Mutations in a minibinder against a FeoA family protein from Tautonia

The binder covers a surface of the Tautonia FeoA family protein where a helix lies beside a β-strand. Nonpolar side chains from both form a patch bordered by charged residues.

Target sequence: MSRRLSELSLGESATVTQVDATGDVGMRALEMGVIPGTVVKLVAIAPLGDPLVFELRGYRLSLRRSEAAAIEVASLV

Starting binder, 82 residues: MSKEEKEKLFDELYKEYLNIFSELIKENPEINDINYIEIELKNGKIYKPPIVFEKYSEKSKEKYKKEREILKKILELLEELQ

Structure prediction before any mutation:
Amino acid sequence: MSRRLSELSLGESATVTQVDATGDVGMRALEMGVIPGTVVKLVAIAPLGDPLVFELRGYRLSLRRSEAAAIEVASLV
Amino acid sequence: MSKEEKEKLFDELYKEYLNIFSELIKENPEINDINYIEIELKNGKIYKPPIVFEKYSEKSKEKYKKEREILKKILELLEELQ
Repeated sequence: MSRRLSELSLGESATVTQVDATGDVGMRALEMGVIPGTVVKLVAIAPLGDPLVFELRGYRLSLRRSEAAAIEVASLV
Repeated sequence: MSKEEKEKLFDELYKEYLNIFSELIKENPEINDINYIEIELKNGKIYKPPIVFEKYSEKSKEKYKKEREILKKILELLEELQ
């Protein structure tokens, strides 16, 4: 079942499955190492509910829900 | 390169990144959505490179190319320092 990175719960990890590189968000994400196989964890949600803070590859990245929605993931079992 | 030399290079690349990012934002005043990466090295130093997902104008094409190259080097060096 495909999910969007924006759909993770706080503390949940998932593996990136697909990034649409034709869009600005997708291209930029790939350049930062957000590629298929990357494990990403939602570690914080800003007080107003946006942006979301993800931990991956030794760094944290803030994404708005609309930006995170461009990244497909699969939940870890 | 030694660990200390890599840490110094990381610092230099970060400074260069901030300079080019500042120029890109000045050239593109309509951009108002700035995101951040947060990096903490084992030596305790914290870096917060700003990034944008919005497209820069065509006039900034070469500076954007340089911004991408520097960020790539920073992230590669981060993996080496982990």

On the target, the helix supplies D24, V25, R28, A29, E31 and M32, and the strand runs from Y59 to L63. Target R57, G58 and R64 lie in flanking loops, and target E67 in another helical segment. Below, residues belong to the binder unless labelled as the target's.

All structures and binding effects are model predictions, and experiments might show something different. Each design is made from and compared with the working design, the best so far, which is initially the starting binder.

1. Y17N + F53K changes a first-helix tyrosine that grazes target R28 and a loop phenylalanine lying against target V25, R28, L63 and E67. The pair is predicted to be severely damaging. No reliable complex emerges. Lysine plausibly suits the largely nonpolar site beside an arginine poorly, although Y17N may contribute.

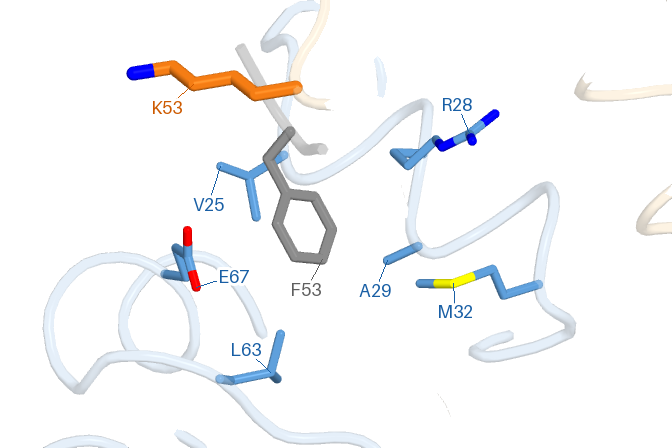
F53K overlaid on the earlier design's pose near target V25, R28, A29, M32, L63 and E67, with the old side chain gray, the new one orange and target residues blue. Here and below, any dashes link polar atoms that lie close in one sampled model; the text counts only contacts that most of the models share.

2. I31N + L75Y + E79K alters loop residue I31, which has no steady partner, and two second-helix residues: L75 rests on target M32 and Y59, and E79 forms a salt bridge with target R57. The modelled interaction gets much weaker, and the binder's placement is uncertain. Crowding by tyrosine and repulsion between lysine and arginine are both possible causes.

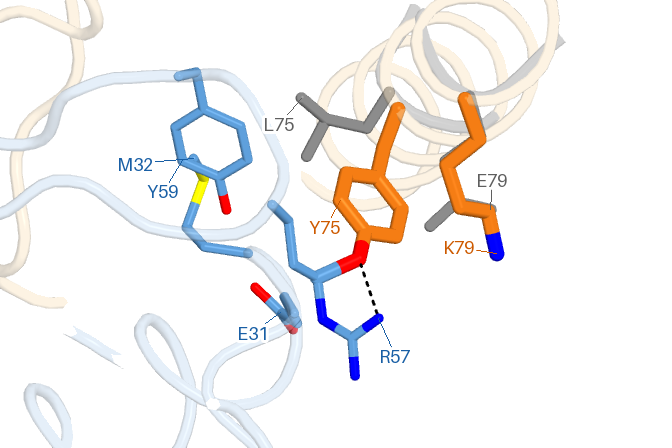
L75Y + E79K with target E31, M32, R57 and Y59.

3. I39W + R68H enlarges a strand residue that brushes target Y59 and replaces the second-helix arginine paired with target E31. By the model, this design is far less likely to bind. It has no dependable pose. Tryptophan may not fit, and the shorter, mostly neutral histidine is probably a poor salt-bridge partner.

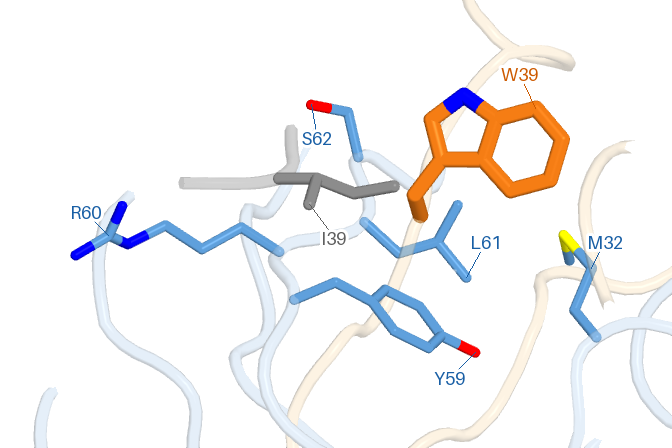
I39W overlaid on the earlier pose, with target M32, Y59, R60, L61 and S62.

4. E38Y + F53W + E79D affects the strand residue whose backbone pairs with target R60, the phenylalanine between target V25 and L63, and the salt bridge to target R57. A much weaker binder is expected. The model cannot place it with confidence. An oversized ring at 53 or a shortened acid at 79 could be responsible, but neither is isolated.

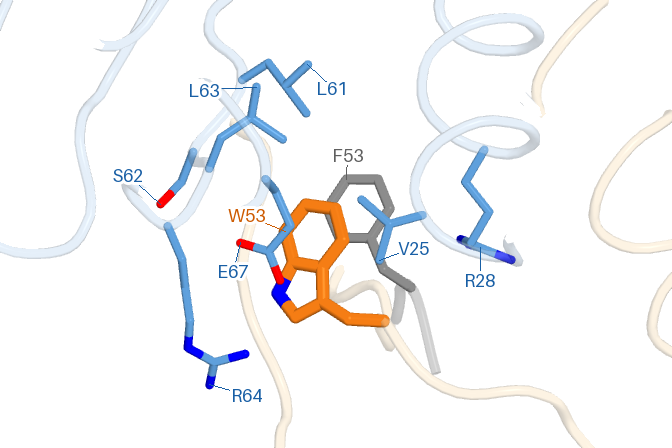
F53W among target V25, R28, L61, S62, L63, R64 and E67.

5. In E38S + Y64F, the original glutamate bonds backbone to backbone with target R60, and the second-helix tyrosine lightly contacts target R28 and E31. The mutations are predicted to be tolerated, with no clear gain, and are not kept. S38 retains the hydrogen bond, presumably because it needs only main-chain atoms, and F64 still grazes target R28.

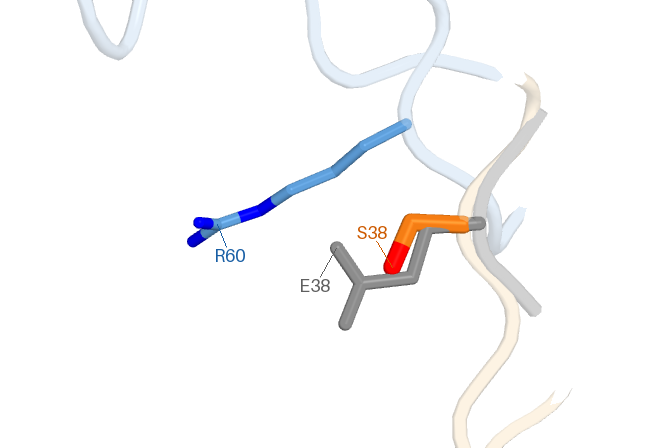
E38S beside target R60.

6. I51V + E79D shortens both a loop residue resting on target M32 and the partner of target R57. The modelled interaction gets weaker. Both contacts persist, and V52 gains a backbone hydrogen bond to target R28, so the contacts do not explain the decline. Aspartate might form its salt bridge with poorer geometry.

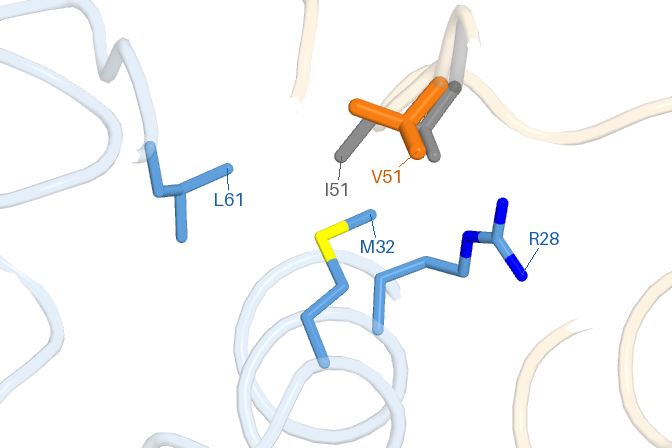
I51V with target R28, M32 and L61.

7. I37V + V52D + K55H changes a strand residue lying against target Y59, a loop valine skimming target R28, and a loop lysine that leans on target D24 and pairs with its charge. The combination is predicted to be highly damaging. No trustworthy pose results. Reduced nonpolar contact and a lost salt bridge are candidate reasons, as is the added acid.

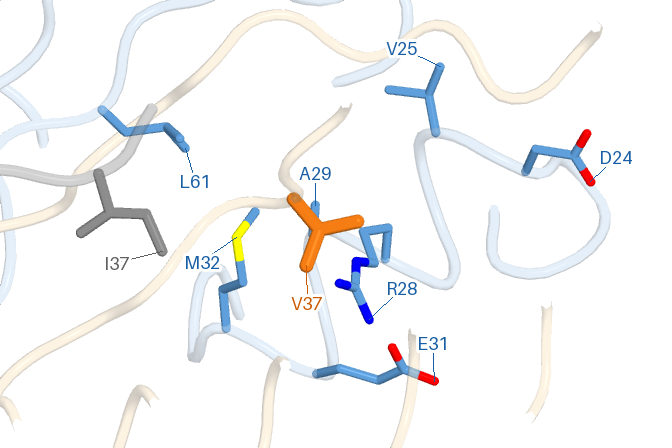
I37V overlaid on the earlier pose, with target D24, V25, R28, A29, E31, M32 and L61.

8. Y36V + V52K + E54W replaces residues with only glancing contacts: strand residue Y36 with target R60, L61 and S62, and loop residues V52 and E54 with target R28 and D24, respectively. This design is expected to be a weaker binder. Yet V36 gains backbone pairing with target S62, K55 adds a backbone hydrogen bond to target D24, and K52 and W54 stay peripheral. The contacts leave the result unexplained.

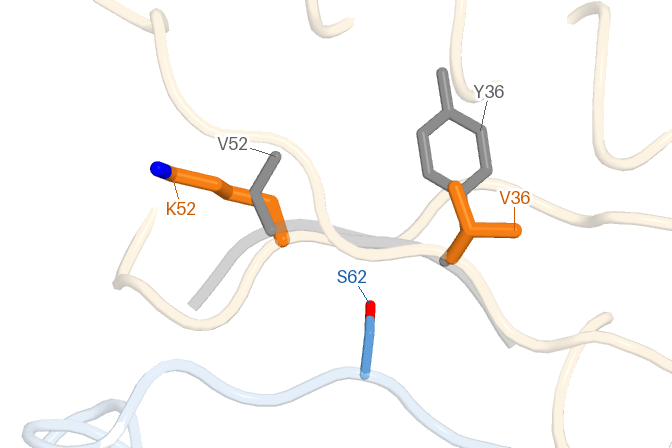
Y36V + V52K with target S62.

9. N35Y + E38Q replaces a loop asparagine, hydrogen-bonded to target E67 and the backbone of target S62, and the strand partner of target R60. Binding becomes far less likely, by the model, which finds no convincing arrangement. Since serine is tolerated at 38 in design 5, suspicion falls more on tyrosine, a bulky substitute for a compact amide.

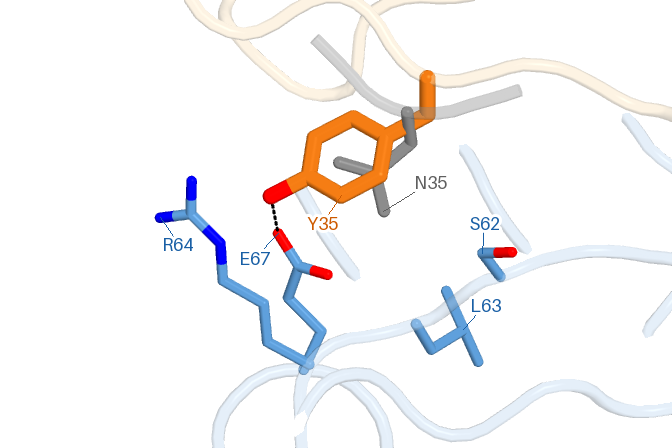
N35Y near target S62, L63, R64 and E67.

10. E67D + L71Y falls in the binder's second helix, where E67 forms a salt bridge with target R28 and L71 just reaches target R28 and M32. The modelled interaction gets far weaker, leaving the complex poorly defined. Aspartate may fall short of the arginine, or tyrosine may crowd the target helix.

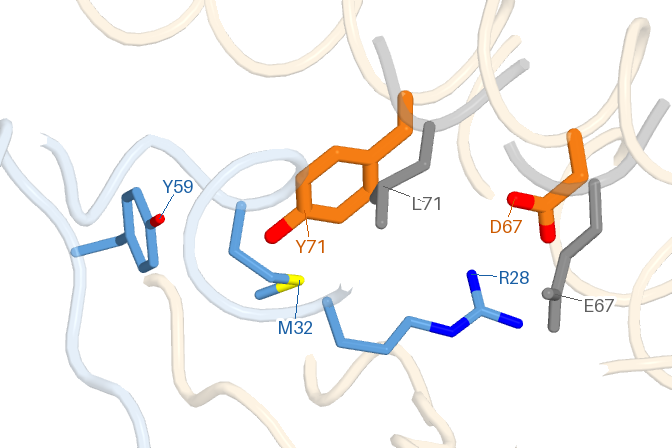
E67D + L71Y with target R28, M32 and Y59.

11. K55E + E67Y changes the salt-bridge partners of target D24 and R28, respectively. Together they are predicted to be damaging. E55 now pairs with target R28, Y67 has no steady contact, and R68 lies against the like-charged target R28. The new salt bridge apparently does not make up for those lost.

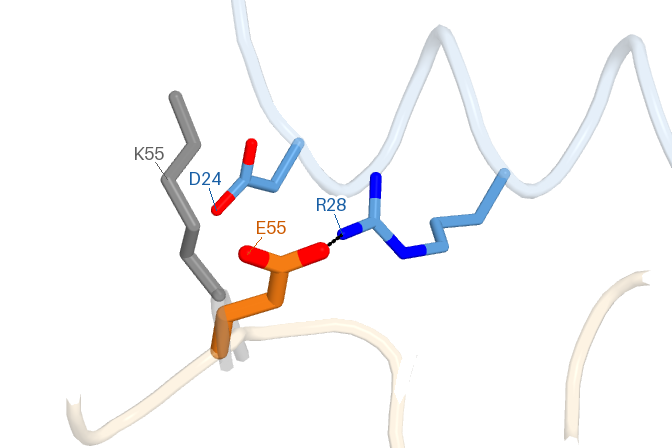
K55E with target D24 and R28.

12. F53N + Q82W replaces the ring seated against target V25, R28, L63 and E67, and the terminal glutamine at the fringe of target R57 and G58. The design is expected to be a far weaker binder. Its position on the target is unresolved. As in design 1, a polar residue at 53 probably sacrifices nonpolar packing, though the accompanying mutation could matter.

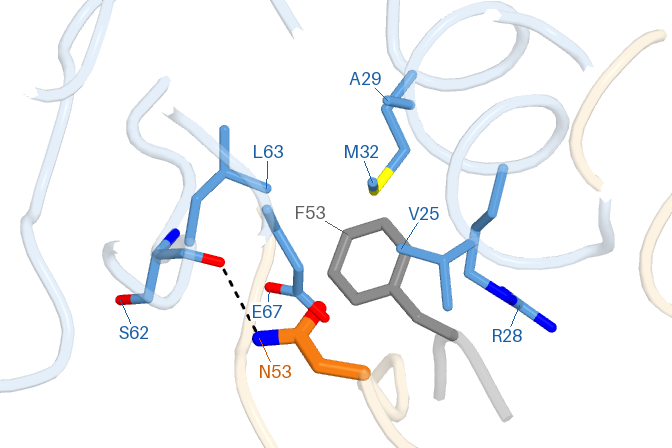
F53N among target V25, R28, A29, M32, S62, L63 and E67.

13. Y64I + L75I alters the tyrosine that brushes target R28 and E31 and the leucine on target M32 and Y59. The modelled interaction stays about as strong, and the working design is unchanged. I75 keeps both partners, suggesting that a similarly sized aliphatic residue suffices. I64 has no steady contact and N35 loses its hydrogen bonds, while V52 gains a backbone bond to target R28.

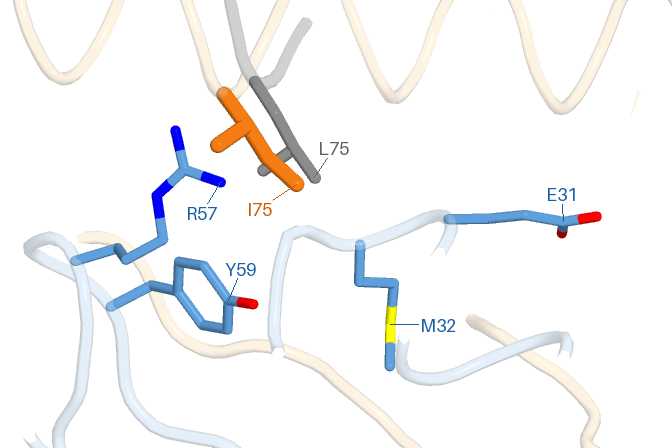
L75I with target E31, M32, R57 and Y59.

14. F53M + K55N changes the loop phenylalanine bridging the target's helix and strand, and the lysine paired with target D24. This pair is predicted to be tolerated, without enough benefit to be kept. M53 preserves the phenylalanine's contacts and adds target M32, while N55 hydrogen-bonds to target D24. Y36 and V52 gain backbone bonds to target S62 and R28, respectively. Position 53 seems to need nonpolar bulk that fits, aromatic or not.

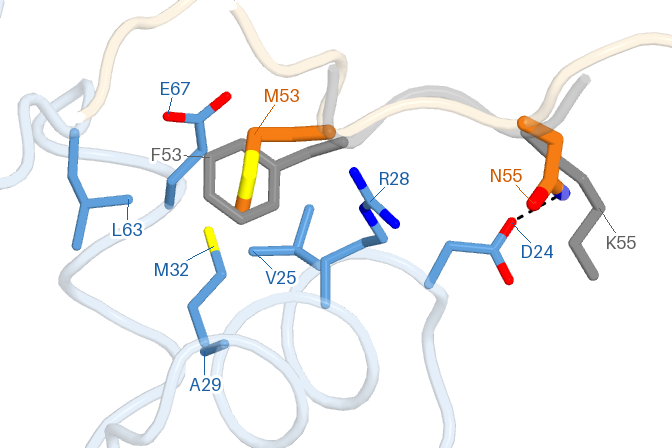
F53M + K55N with target D24, V25, R28, A29, M32, L63 and E67.

15. L78I + E79K sits near the end of the second helix, where L78 contacts target Y59 and E79 pairs with target R57. By the model, the design is less likely to bind. I78 keeps its contact and Y36 gains a backbone bond to target S62, but K79 puts positive charge beside target R57. The charge reversal is the likelier cause.

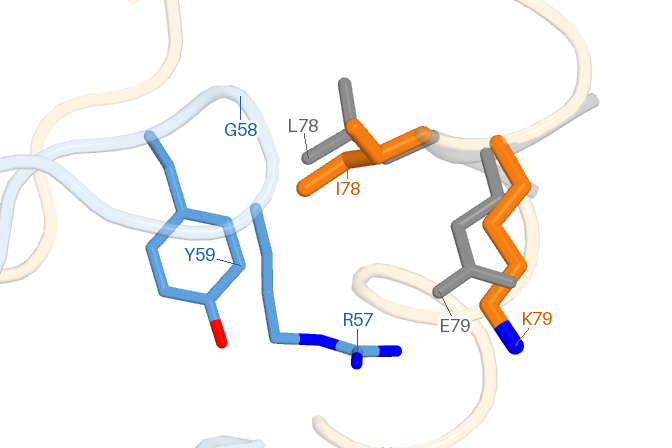
L78I + E79K with target R57, G58 and Y59.

16. Y36M + V52K replaces the tyrosine skimming target R60, L61 and S62 and the valine grazing target R28. The mutations are predicted to be advantageous, and both enter the working design. M36 pairs its backbone with target S62, and K52 makes a backbone hydrogen bond to target R28. I51 also settles against that arginine, K55 adds a backbone bond to target D24, and F53 trades target E67 for target L61. Better seating of the strand and loop may explain the gain, although design 8 shows that similar strand pairing is not sufficient.

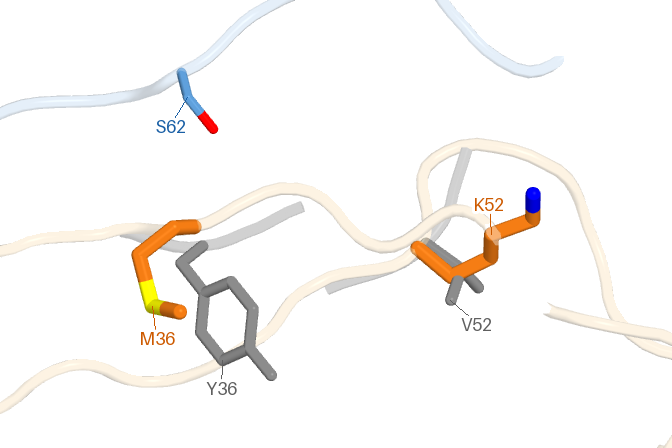
Y36M + V52K with target S62.

17. I51V + S57A + K66R trims the isoleucine now lying against target R28 and M32, and changes a loop serine and a second-helix lysine that lack steady target contacts. The modelled interaction gets stronger, and all three are carried forward. V51 only grazes target R28, M32 and L61, while L71 closes onto target M32. N35 rests against target S62 but loses its bond to that backbone, and D33 loses its salt bridge with target R64. These shifts do not clearly explain the gain, and I51V also occurs in the unfavorable design 6, so no single mutation can be credited.

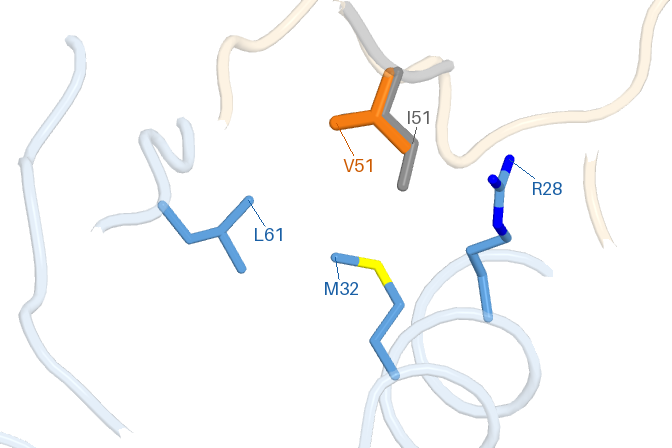
I51V beside target R28, M32 and L61.

18. M36Y + K52S + L78F changes the residues making backbone bonds to target S62 and R28, and the leucine on target Y59. The design is expected to bind about equally well and is not adopted. Y36 and S52 keep those bonds, suggesting that neither methionine nor lysine is required, and F78 covers target G58 and Y59. D33 regains target R64 but approaches the like-charged target E67. F53 loses target L61, K55 its backbone bond to target D24, and Y64 a hydrogen bond to target R28.

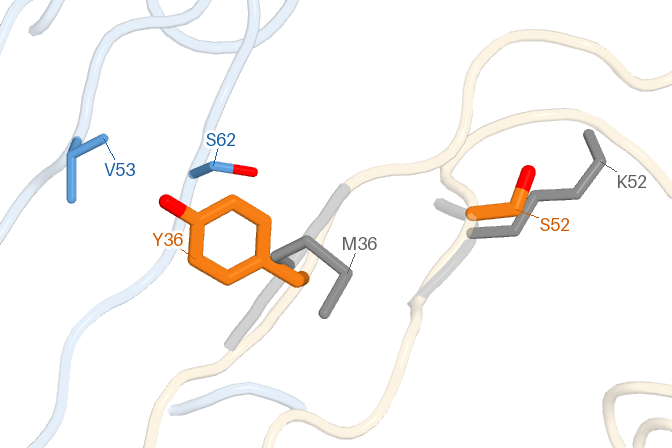
M36Y + K52S with target V53 and S62.

Design 17 is the best overall. It carries Y36M + I51V + V52K + S57A + K66R, has a confidently modelled interface, and is expected to be a much stronger binder than the start.

Final sequence: MSKEEKEKLFDELYKEYLNIFSELIKENPEINDINMIEIELKNGKIYKPPVKFEKYAEKSKEKYKREREILKKILELLEELQ

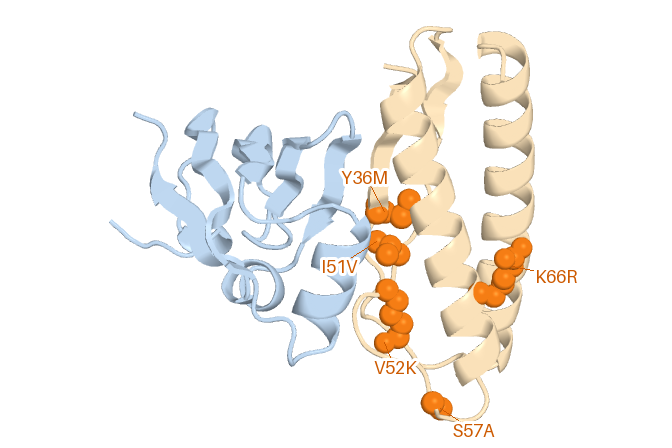
The final complex, with the target pale blue, the binder pale orange and side chains that differ from the start as orange spheres.

The predictions favor a binder that covers the target's nonpolar patch with closely fitting side chains. Position 53, which in the final design contacts target V25, R28, A29, M32, L61 and L63, suits phenylalanine or methionine. Aliphatic residues at 37, 71 and 75 cover target M32 and Y59, and position 78 accepts leucine or phenylalanine against target Y59. Backbone hydrogen bonds from 36, 38 and 52 to target S62, R60 and R28 allow some freedom of side chain.

Around this patch, the predictions favor complementary polar groups: glutamate at binder 67 and 79 for target R28 and R57, arginine at 68 for target E31, lysine or asparagine at 55 for target D24, and asparagine at 35 for target R64 and E67. They disfavor designs with lysine, asparagine or tryptophan at 53, large aromatics at 35, 39, 71 or 75, and shortened, neutralized or reversed charges at 67, 68 or 79. These preferences are inferences, because every mutation is assessed alongside others.